# Side-chain changes in a minibinder against a Pseudomonas XRE family regulator

The target was an XRE family transcriptional regulator from Pseudomonas, possibly a single domain of the protein. Its binding site lay in the C-terminal portion, where an exposed β-strand runs beside a largely hydrophobic helical surface. The starting 64-residue minibinder paired its third strand with that strand and laid its helix against the target's helices. All structures and binding outcomes described here were predicted by computation, and none was measured.

Target sequence: MQNTPVLLIQAVDKIRVEAGITHGTEAVIEAIRQEFNLSYEEIAAIGKVSIAGLGRWRKNNYGEHPRFAVLLEWAKAKISGEGDQTPSPAQAVRSISIGEIESHLKTALKKLLGENAVQAVKISELKPSESGELEMILRVV

Starting binder sequence: STATARNEDTEVKVEFVGGELTIYIHVKNLPPGPSLEYLYYLLEEATELVVKAVKKLIEDIRNN

Co-folded model of the target and the binder:
């Protein structure tokens, strides 16, 4: 019933830091993606790393400690659940059904333009940023 | 043709090109950890801006 992040807990428990290098980075990234339903782009933004850099952490299963620590501290905060459970903007937006957004706008546009003028509203892009902004592009058919 | 509408937190641009209407929504200043109810509030505000921008677009097209 509850959403305990078991895979993330296990992955964080396996993290080892030796000589300024964090080992076990792949399992942390994959657990975040699976248990928090985040894209790799979203995870890279949380970790303040490029998508290519995130890819290297996945492929190599290690990374420089201070760089990976940004993502690791976010992960530890999610595991503890204490006080600050701040989802990313993209994670928060995913709690709204895309279909509900499309339907809401379709209804409003039908009222404005006429029932036969709007067949569908489709979201083509949803782009959160790490600065707390959200860009959305929709097409009206 | 394009038109815009905005408030303190949200800017909407609508574009009618090639017989298709495209809507661009840019939300600024999302608070950390927004509740589901706050997100629905933003959707309602964004929808009002979309309607306003489309009305402007229609006026621009009719005056052309």
């Amino acid at each position: 019933m509850q959403n305990t992040p078991v895979l993330l807990i296990q992955a964080v428990d396996k993290i080892r830091v030796e000589a300024g290098i964090t080992h076990g980075t792949e399992a942390v990234i994959e657990a975040i993606r699976q248990e928090f339903n985040l894209s790799y782009e979203e995870i890279a933004a949380i970790g303040k790393v490029s998508i290519a850099g995130l890819g290297r952490w996945r492929k190599n299963n290690y990374g420089e400690h201070p760089r990976f620590a940004v993502l690791l501290e976010w992960a530890k905060a999610k595991i503890s659940g204490e006080g600050d459970q701040t989802p990313s903007p993209a994670q928060a937006v995913r709690s709204i059904s895309i279909g509900e957004i499309e339907s809401h706008l379709k209804t409003a546009l039908k009222k404005l333009l006429g029932e036969n003028a709007v067949q569908a509203v489709k979201i083509s892009e949803l782009k959160p940023s790490e600065s707390g902004e959200l860009e959305m592009i929709l097409r009206v058919v | 043709s394009t038109a815009t509408a905005r408030n303190e937190d949200t800017e909407v641009k609508v574009e009618f090109v090639g017989g298709e209407l495209t809507i661009y929504i840019h939300v600024k200043n999302l608070p950390p950890g927004p509740s589901l109810e706050y997100l629905y509030y933003l959707l309602e505000e964004a929808t009002e801006l979309v309607v306003k921008a489309v009305k402007k677009l229609i006026e621009d097209i009719r005056n052309n």

Each variant was compared with the parent sequence, the best design up to that point. Mutations were always in the binder.

## 1. Leu43 to Phe

Mutating Leu43 to Phe in the helix left predicted binding about the same. Leucine had packed against target Ile101 and His104, whereas phenylalanine reached only Ile101, and binder Thr47 lost its hydrogen bond to His104. The larger ring offered no evident advantage and was not kept.

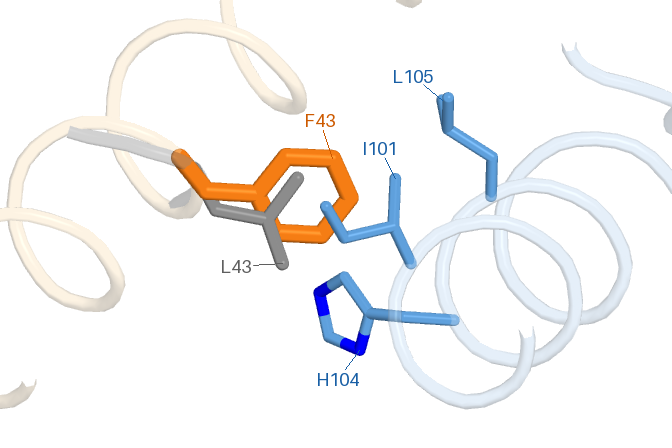
Leu43 to Phe beside target Ile101, His104 and Leu105, with the old side chain gray, the new one orange and target residues blue. Each close-up shows one of several predicted models, with close polar atoms joined by dashes; a bond that most other predictions lack is treated as absent in the text.

## 2. Ile23 to Met and Pro34 to Asp

With Ile23 to Met in the pairing strand and Pro34 to Asp in the following loop, predicted binding was weaker. Methionine kept the contacts with target Leu138 and Val140 and added Leu109, but aspartate only grazed Ala92, against which proline had packed. Losing a β-branched strand residue or a rigid loop residue could each have been costly.

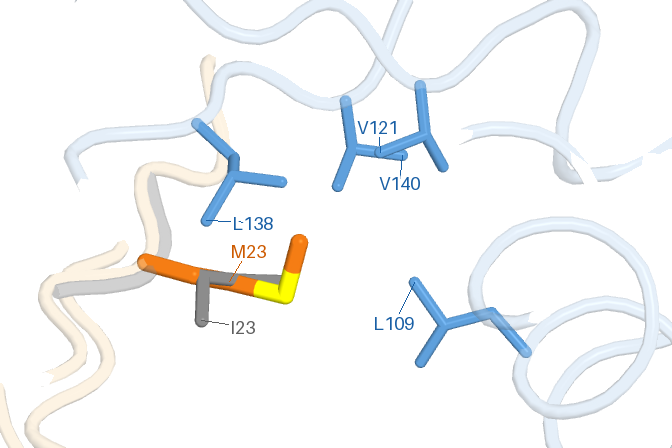
Ile23 to Met among target Leu109, Val121, Leu138 and Val140.

## 3. Leu30 to Phe and Leu39 to Trp

The variant combining Leu30 to Phe in the loop with Leu39 to Trp in the helix was expected to be a stronger binder. Phe30 retained the backbone bond to target Gly132 and traded packing on Pro89 and Gly132 for Ala92, Glu133 and Leu134. Trp39 kept leucine's contacts with target Val93 and Ile96, reached Ile101 and Leu134, and hydrogen-bonded to the Ala92 backbone.

The rings probably filled the space between the target's helices and strand more completely, although their contributions could not be separated. Both entered the parent sequence.

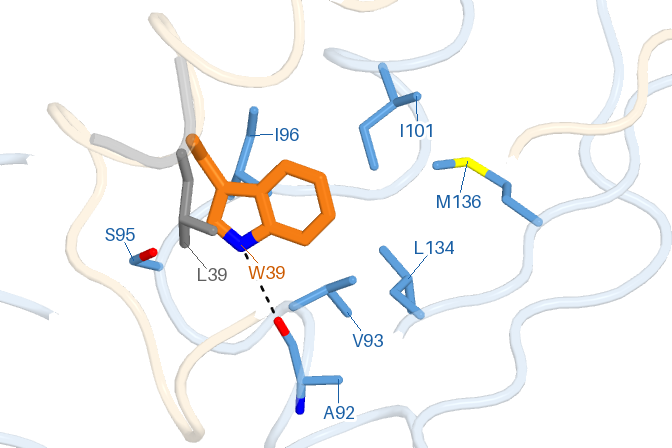
Leu39 to Trp among target Ala92, Val93, Ile96, Ile101 and Leu134.

## 4. Val27 to Gly and Val50 to Gln

Val27 to Gly in the strand, together with Val50 to Gln in the helix, made the design far less likely to bind, by the model. No reliable binding arrangement emerged. The valines had packed against target Leu134 and Leu105, respectively. Glycine may have loosened the strand, and glutamine may have placed a polar group in a hydrophobic contact.

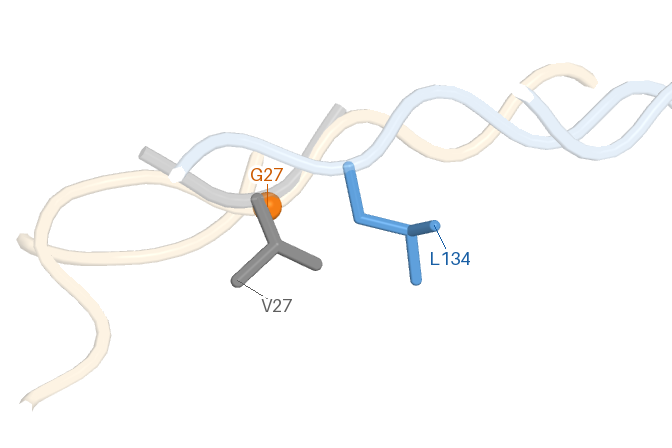
Val27 to Gly near target Leu134, with the variant laid onto the parent's pose.

## 5. Val27 to Phe and Glu37 to Phe

Computed binding held steady with Val27 to Phe and, in the helix, Glu37 to Phe. Like valine, Phe27 packed against target Leu134 and paired with its backbone, suggesting room for a larger hydrophobic residue. Phe37 reached target His65, where glutamate had no lasting partner, but binder contacts with Ser95 and Glu73 disappeared. Neither mutation was retained.

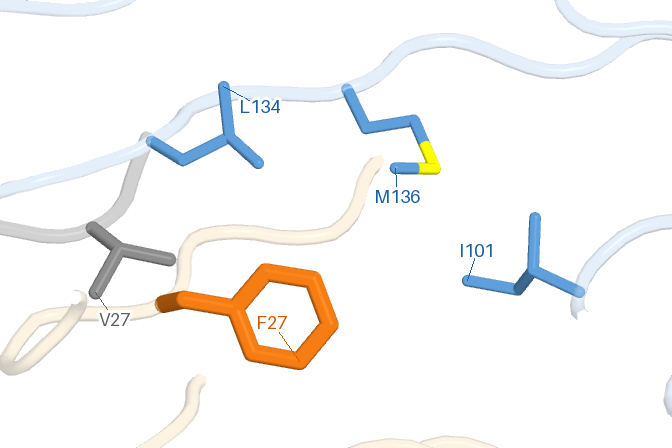
Val27 to Phe near target Ile101, Leu134 and Met136.

## 6. Leu42 to Thr

The helix mutation Leu42 to Thr scored level with the parent sequence and was set aside. Neither side chain touched the target consistently, which probably explained the tolerance for a smaller, more polar residue.

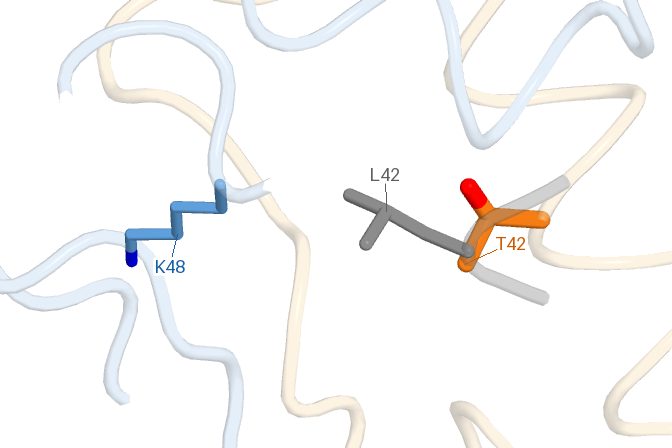
Leu42 to Thr near target Lys48.

## 7. Leu21 to Phe and Glu37 to Gly

Leu21 to Phe in the strand, paired with Glu37 to Gly, made no appreciable difference to predicted binding. Phenylalanine reproduced leucine's packing and backbone pairing with target Val140, so its bulk brought no new partner. Gly37, like glutamate, had no stable contact. The parent sequence stayed unchanged.

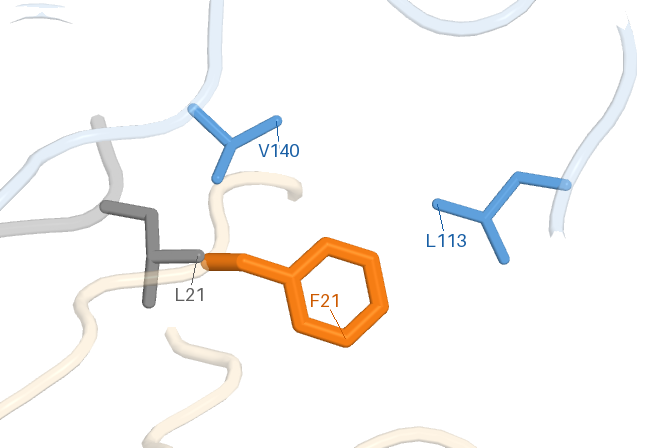
Leu21 to Phe beside target Leu113 and Val140.

## 8. Leu21 to Arg and Gly33 to Glu

Computed binding went up with Leu21 to Arg and the loop mutation Gly33 to Glu. Arg21 preserved the interactions with target Val140 and added a hydrogen bond to the Ala117 backbone, although binder Glu20 lost its salt bridge to Arg139. Arginine can pack through its aliphatic stem while its tip donates hydrogen bonds, which may have suited this end of the site. Neither glycine nor glutamate at 33 made a steady contact, but an effect on the loop could not be excluded. Both mutations were carried forward.

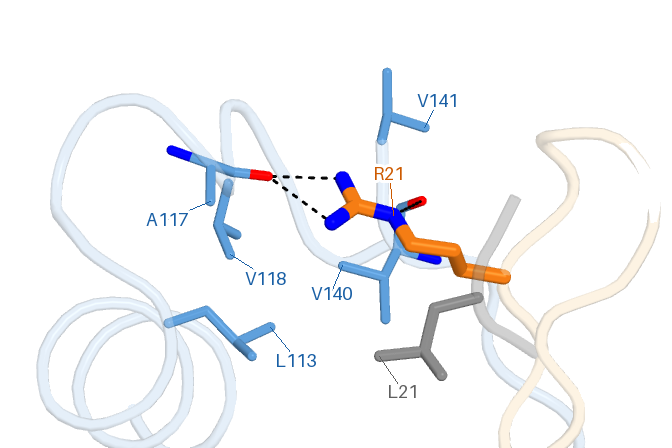
Leu21 to Arg near target Leu113, Ala117, Val118 and Val140.

## 9. Ile23 to Met and Pro34 to Ala

When Ile23 to Met was combined with Pro34 to Ala, predicted binding was much weaker. The binder shifted, and Met23 paired with the backbone of target Val140 instead of Leu138, suggesting a slipped strand register. Ala34 lost proline's faint contact with target Val93, and binder Arg21 lost its bond to Ala117. As in variant 2, positions 23 and 34 changed together, so neither could be blamed alone.

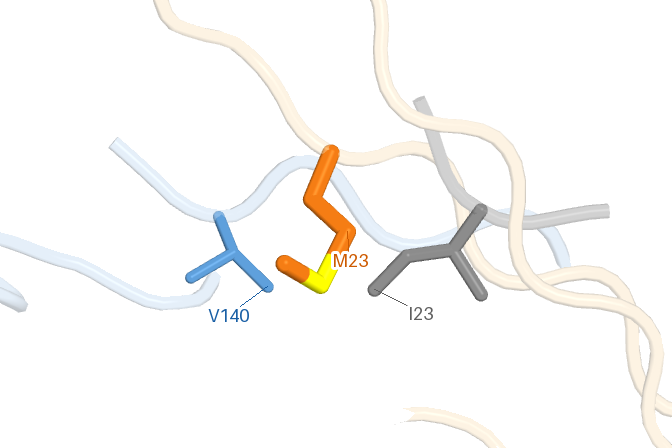
Ile23 to Met beside target Val140.

## 10. Tyr40 to Gly and Glu44 to Gln

The helix mutations Tyr40 to Gly and Glu44 to Gln gave what was expected to be a weaker binder. Tyrosine had packed on target Ile96 and hydrogen-bonded to Glu100, while glutamate had bonded to His104. Neither replacement maintained a contact, and binder Leu36 also left Ile96. These losses plausibly explained the decline, and glycine may also have destabilized the helix.

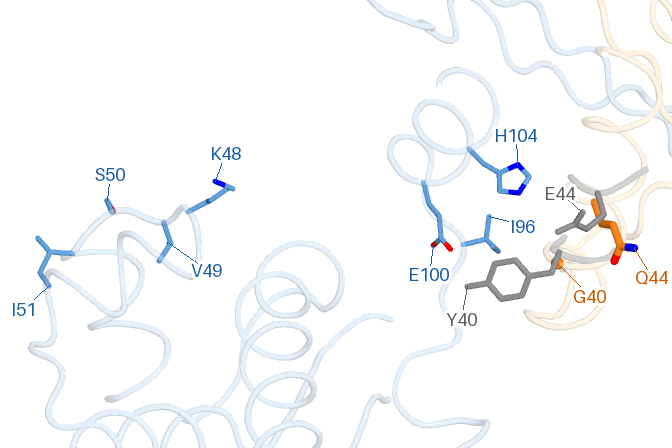
Tyr40 to Gly and Glu44 to Gln, with target residues including Ile96, Glu100 and His104.

## 11. Leu36 to Phe

Computed binding went down when Leu36, at the start of the helix, was mutated to Phe. Leucine had packed against target Ile96, but the ring merely brushed Ser95 and Ile96. Binder Tyr40 also lost its hold on Ile96 and Glu100, suggesting that the rigid ring fitted poorly and disturbed its neighbor.

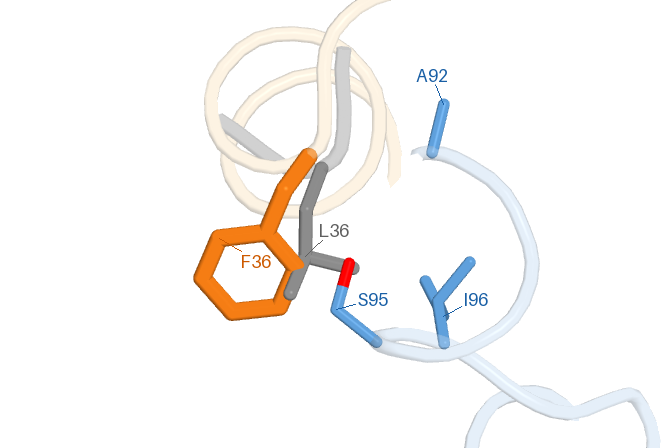
Leu36 to Phe near target Ala92, Ser95 and Ile96.

## 12. Phe30 to Thr and Val54 to Leu

Phe30 to Thr, with Val54 to Leu in the helix, scored far below the parent sequence. Threonine added a hydrogen bond to the backbone of target Gly132 but gave up the ring's packing on Pro128, Glu133 and Leu134. Leu54 kept target Leu112 and gained Leu109, yet the binder shifted and its Trp39 lost Ile101. Removing the aromatic anchor was a plausible cause, though crowding by leucine was also possible.

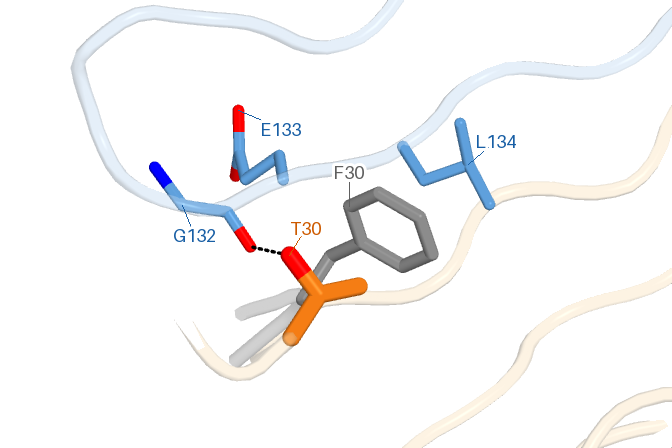
Phe30 to Thr beside target Gly132, Glu133 and Leu134.

## 13. Glu37 to His

Predicted binding was essentially unaltered by Glu37 to His, which was not adopted. Neither residue engaged the target steadily, in keeping with the tolerance seen earlier at this position. The salt bridge from binder Glu20 to target Arg139 returned without evident benefit.

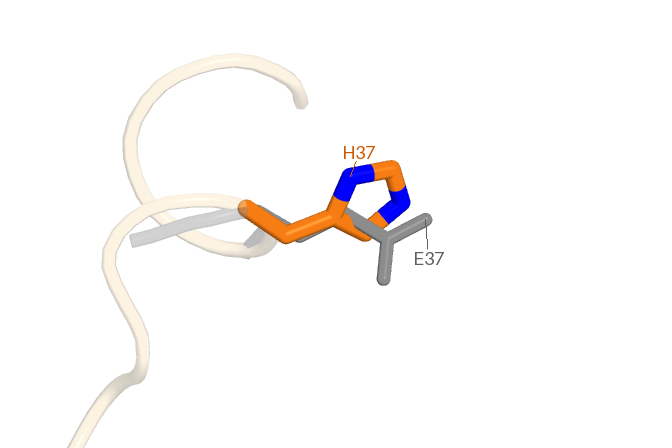
Glu37 to His, with no target residue close enough to be drawn.

## 14. Leu36 to Glu and Glu45 to Asp

With Leu36 to Glu and Glu45 to Asp, both in the helix, the design was about as likely to bind, by the model. Position 36 exchanged packing on target Ile96 for a hydrogen bond from its backbone to Ser95, and binder Glu33 gained a salt bridge to Arg94. Position 45 remained without a steady contact. Gains and losses may have balanced, and the parent sequence stood.

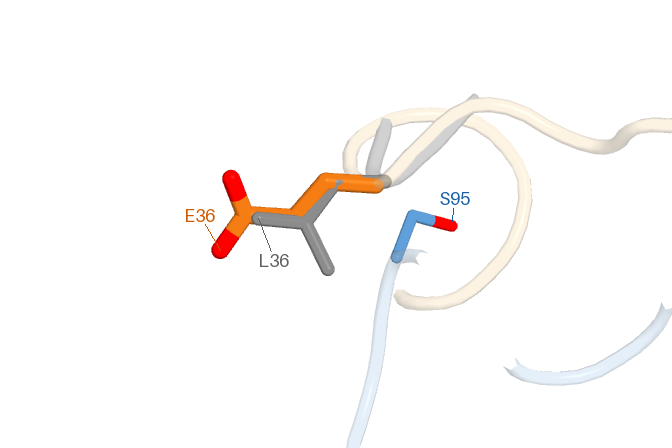
Leu36 to Glu beside target Ser95.

## 15. Leu36 to Arg

Leu36 to Arg scored above the parent sequence and replaced it. Arginine gave up packing on target Ile96 but bonded to Ser95 through both its backbone and its side chain, and formed a salt bridge with Glu100. Binder Glu33 also settled against target Gln91 and Arg94. Since phenylalanine had lowered predicted binding and the glutamate variant had left it level, a long, positively charged side chain able to reach Glu100 probably made the difference.

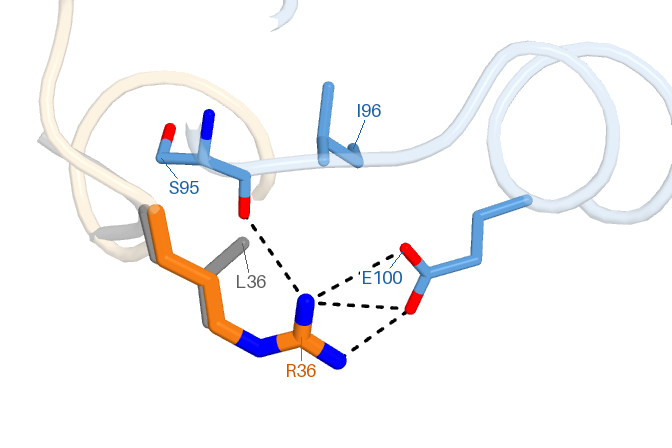
Leu36 to Arg near target Ser95, Ile96 and Glu100.

## 16. Pro31 to Tyr

The loop mutation Pro31 to Tyr was expected to give a much weaker binder. Proline had made no steady contact, and tyrosine only skimmed target Gly132. Nevertheless the binder shifted, its Asn29 losing a backbone bond to Gly132 and its Glu33 losing packing on Gln91 and Arg94. Proline may have held the loop in a shape that positioned these neighbors.

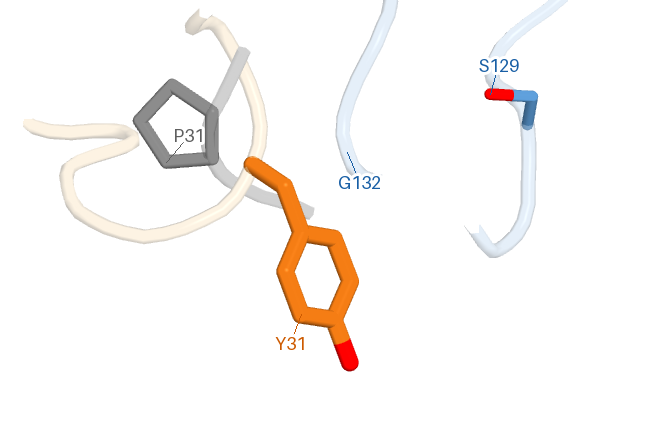
Pro31 to Tyr near target Ser129 and Gly132.

## The final design and what the target favored

Variant 15 was the best overall, carrying Leu21 to Arg, Leu30 to Phe, Gly33 to Glu, Leu36 to Arg and Leu39 to Trp. Its interface was confidently modelled, and its predicted binding was far stronger than that of the starting design.

Final binder sequence: STATARNEDTEVKVEFVGGERTIYIHVKNFPPEPSREYWYYLLEEATELVVKAVKKLIEDIRNN

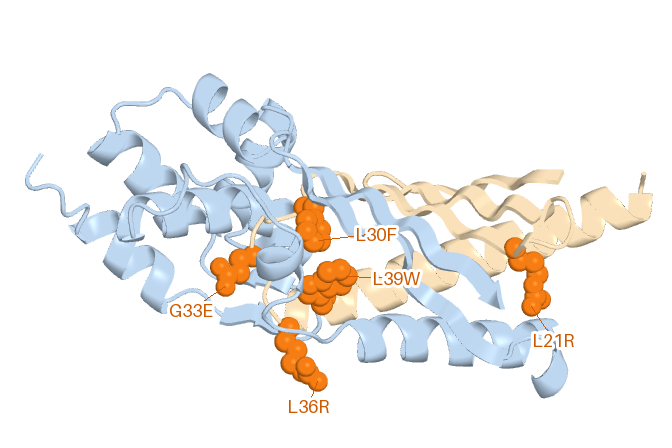
The final complex, with the target pale blue, the binder pale orange and the side chains differing from the start as orange spheres.

The predictions favored a strand paired along target Leu134 to Val140, with hydrophobic side chains at binder positions 23, 25 and 27. Aromatic Phe30 and Trp39 together suited the surface around target Ala92, Ile101 and Leu134. Along the helix, binder Leu43, Val50 and the pair Val51 and Val54 covered target Ile101, Leu105 and Leu112, respectively. Polar contacts bordered this core: binder Arg21 reached the target's Ala117 backbone, Glu33 met Arg94, and Arg36 and Tyr40 engaged Glu100.

Binder positions 37, 42 and 45 tolerated the substitutions tried. The predictions argued against phenylalanine at 36 and tyrosine in place of Pro31. With less certainty, because the mutations came in pairs, they also disfavored small or polar replacements at 27, 30, 40 and 50, and changing Ile23 along with Pro34.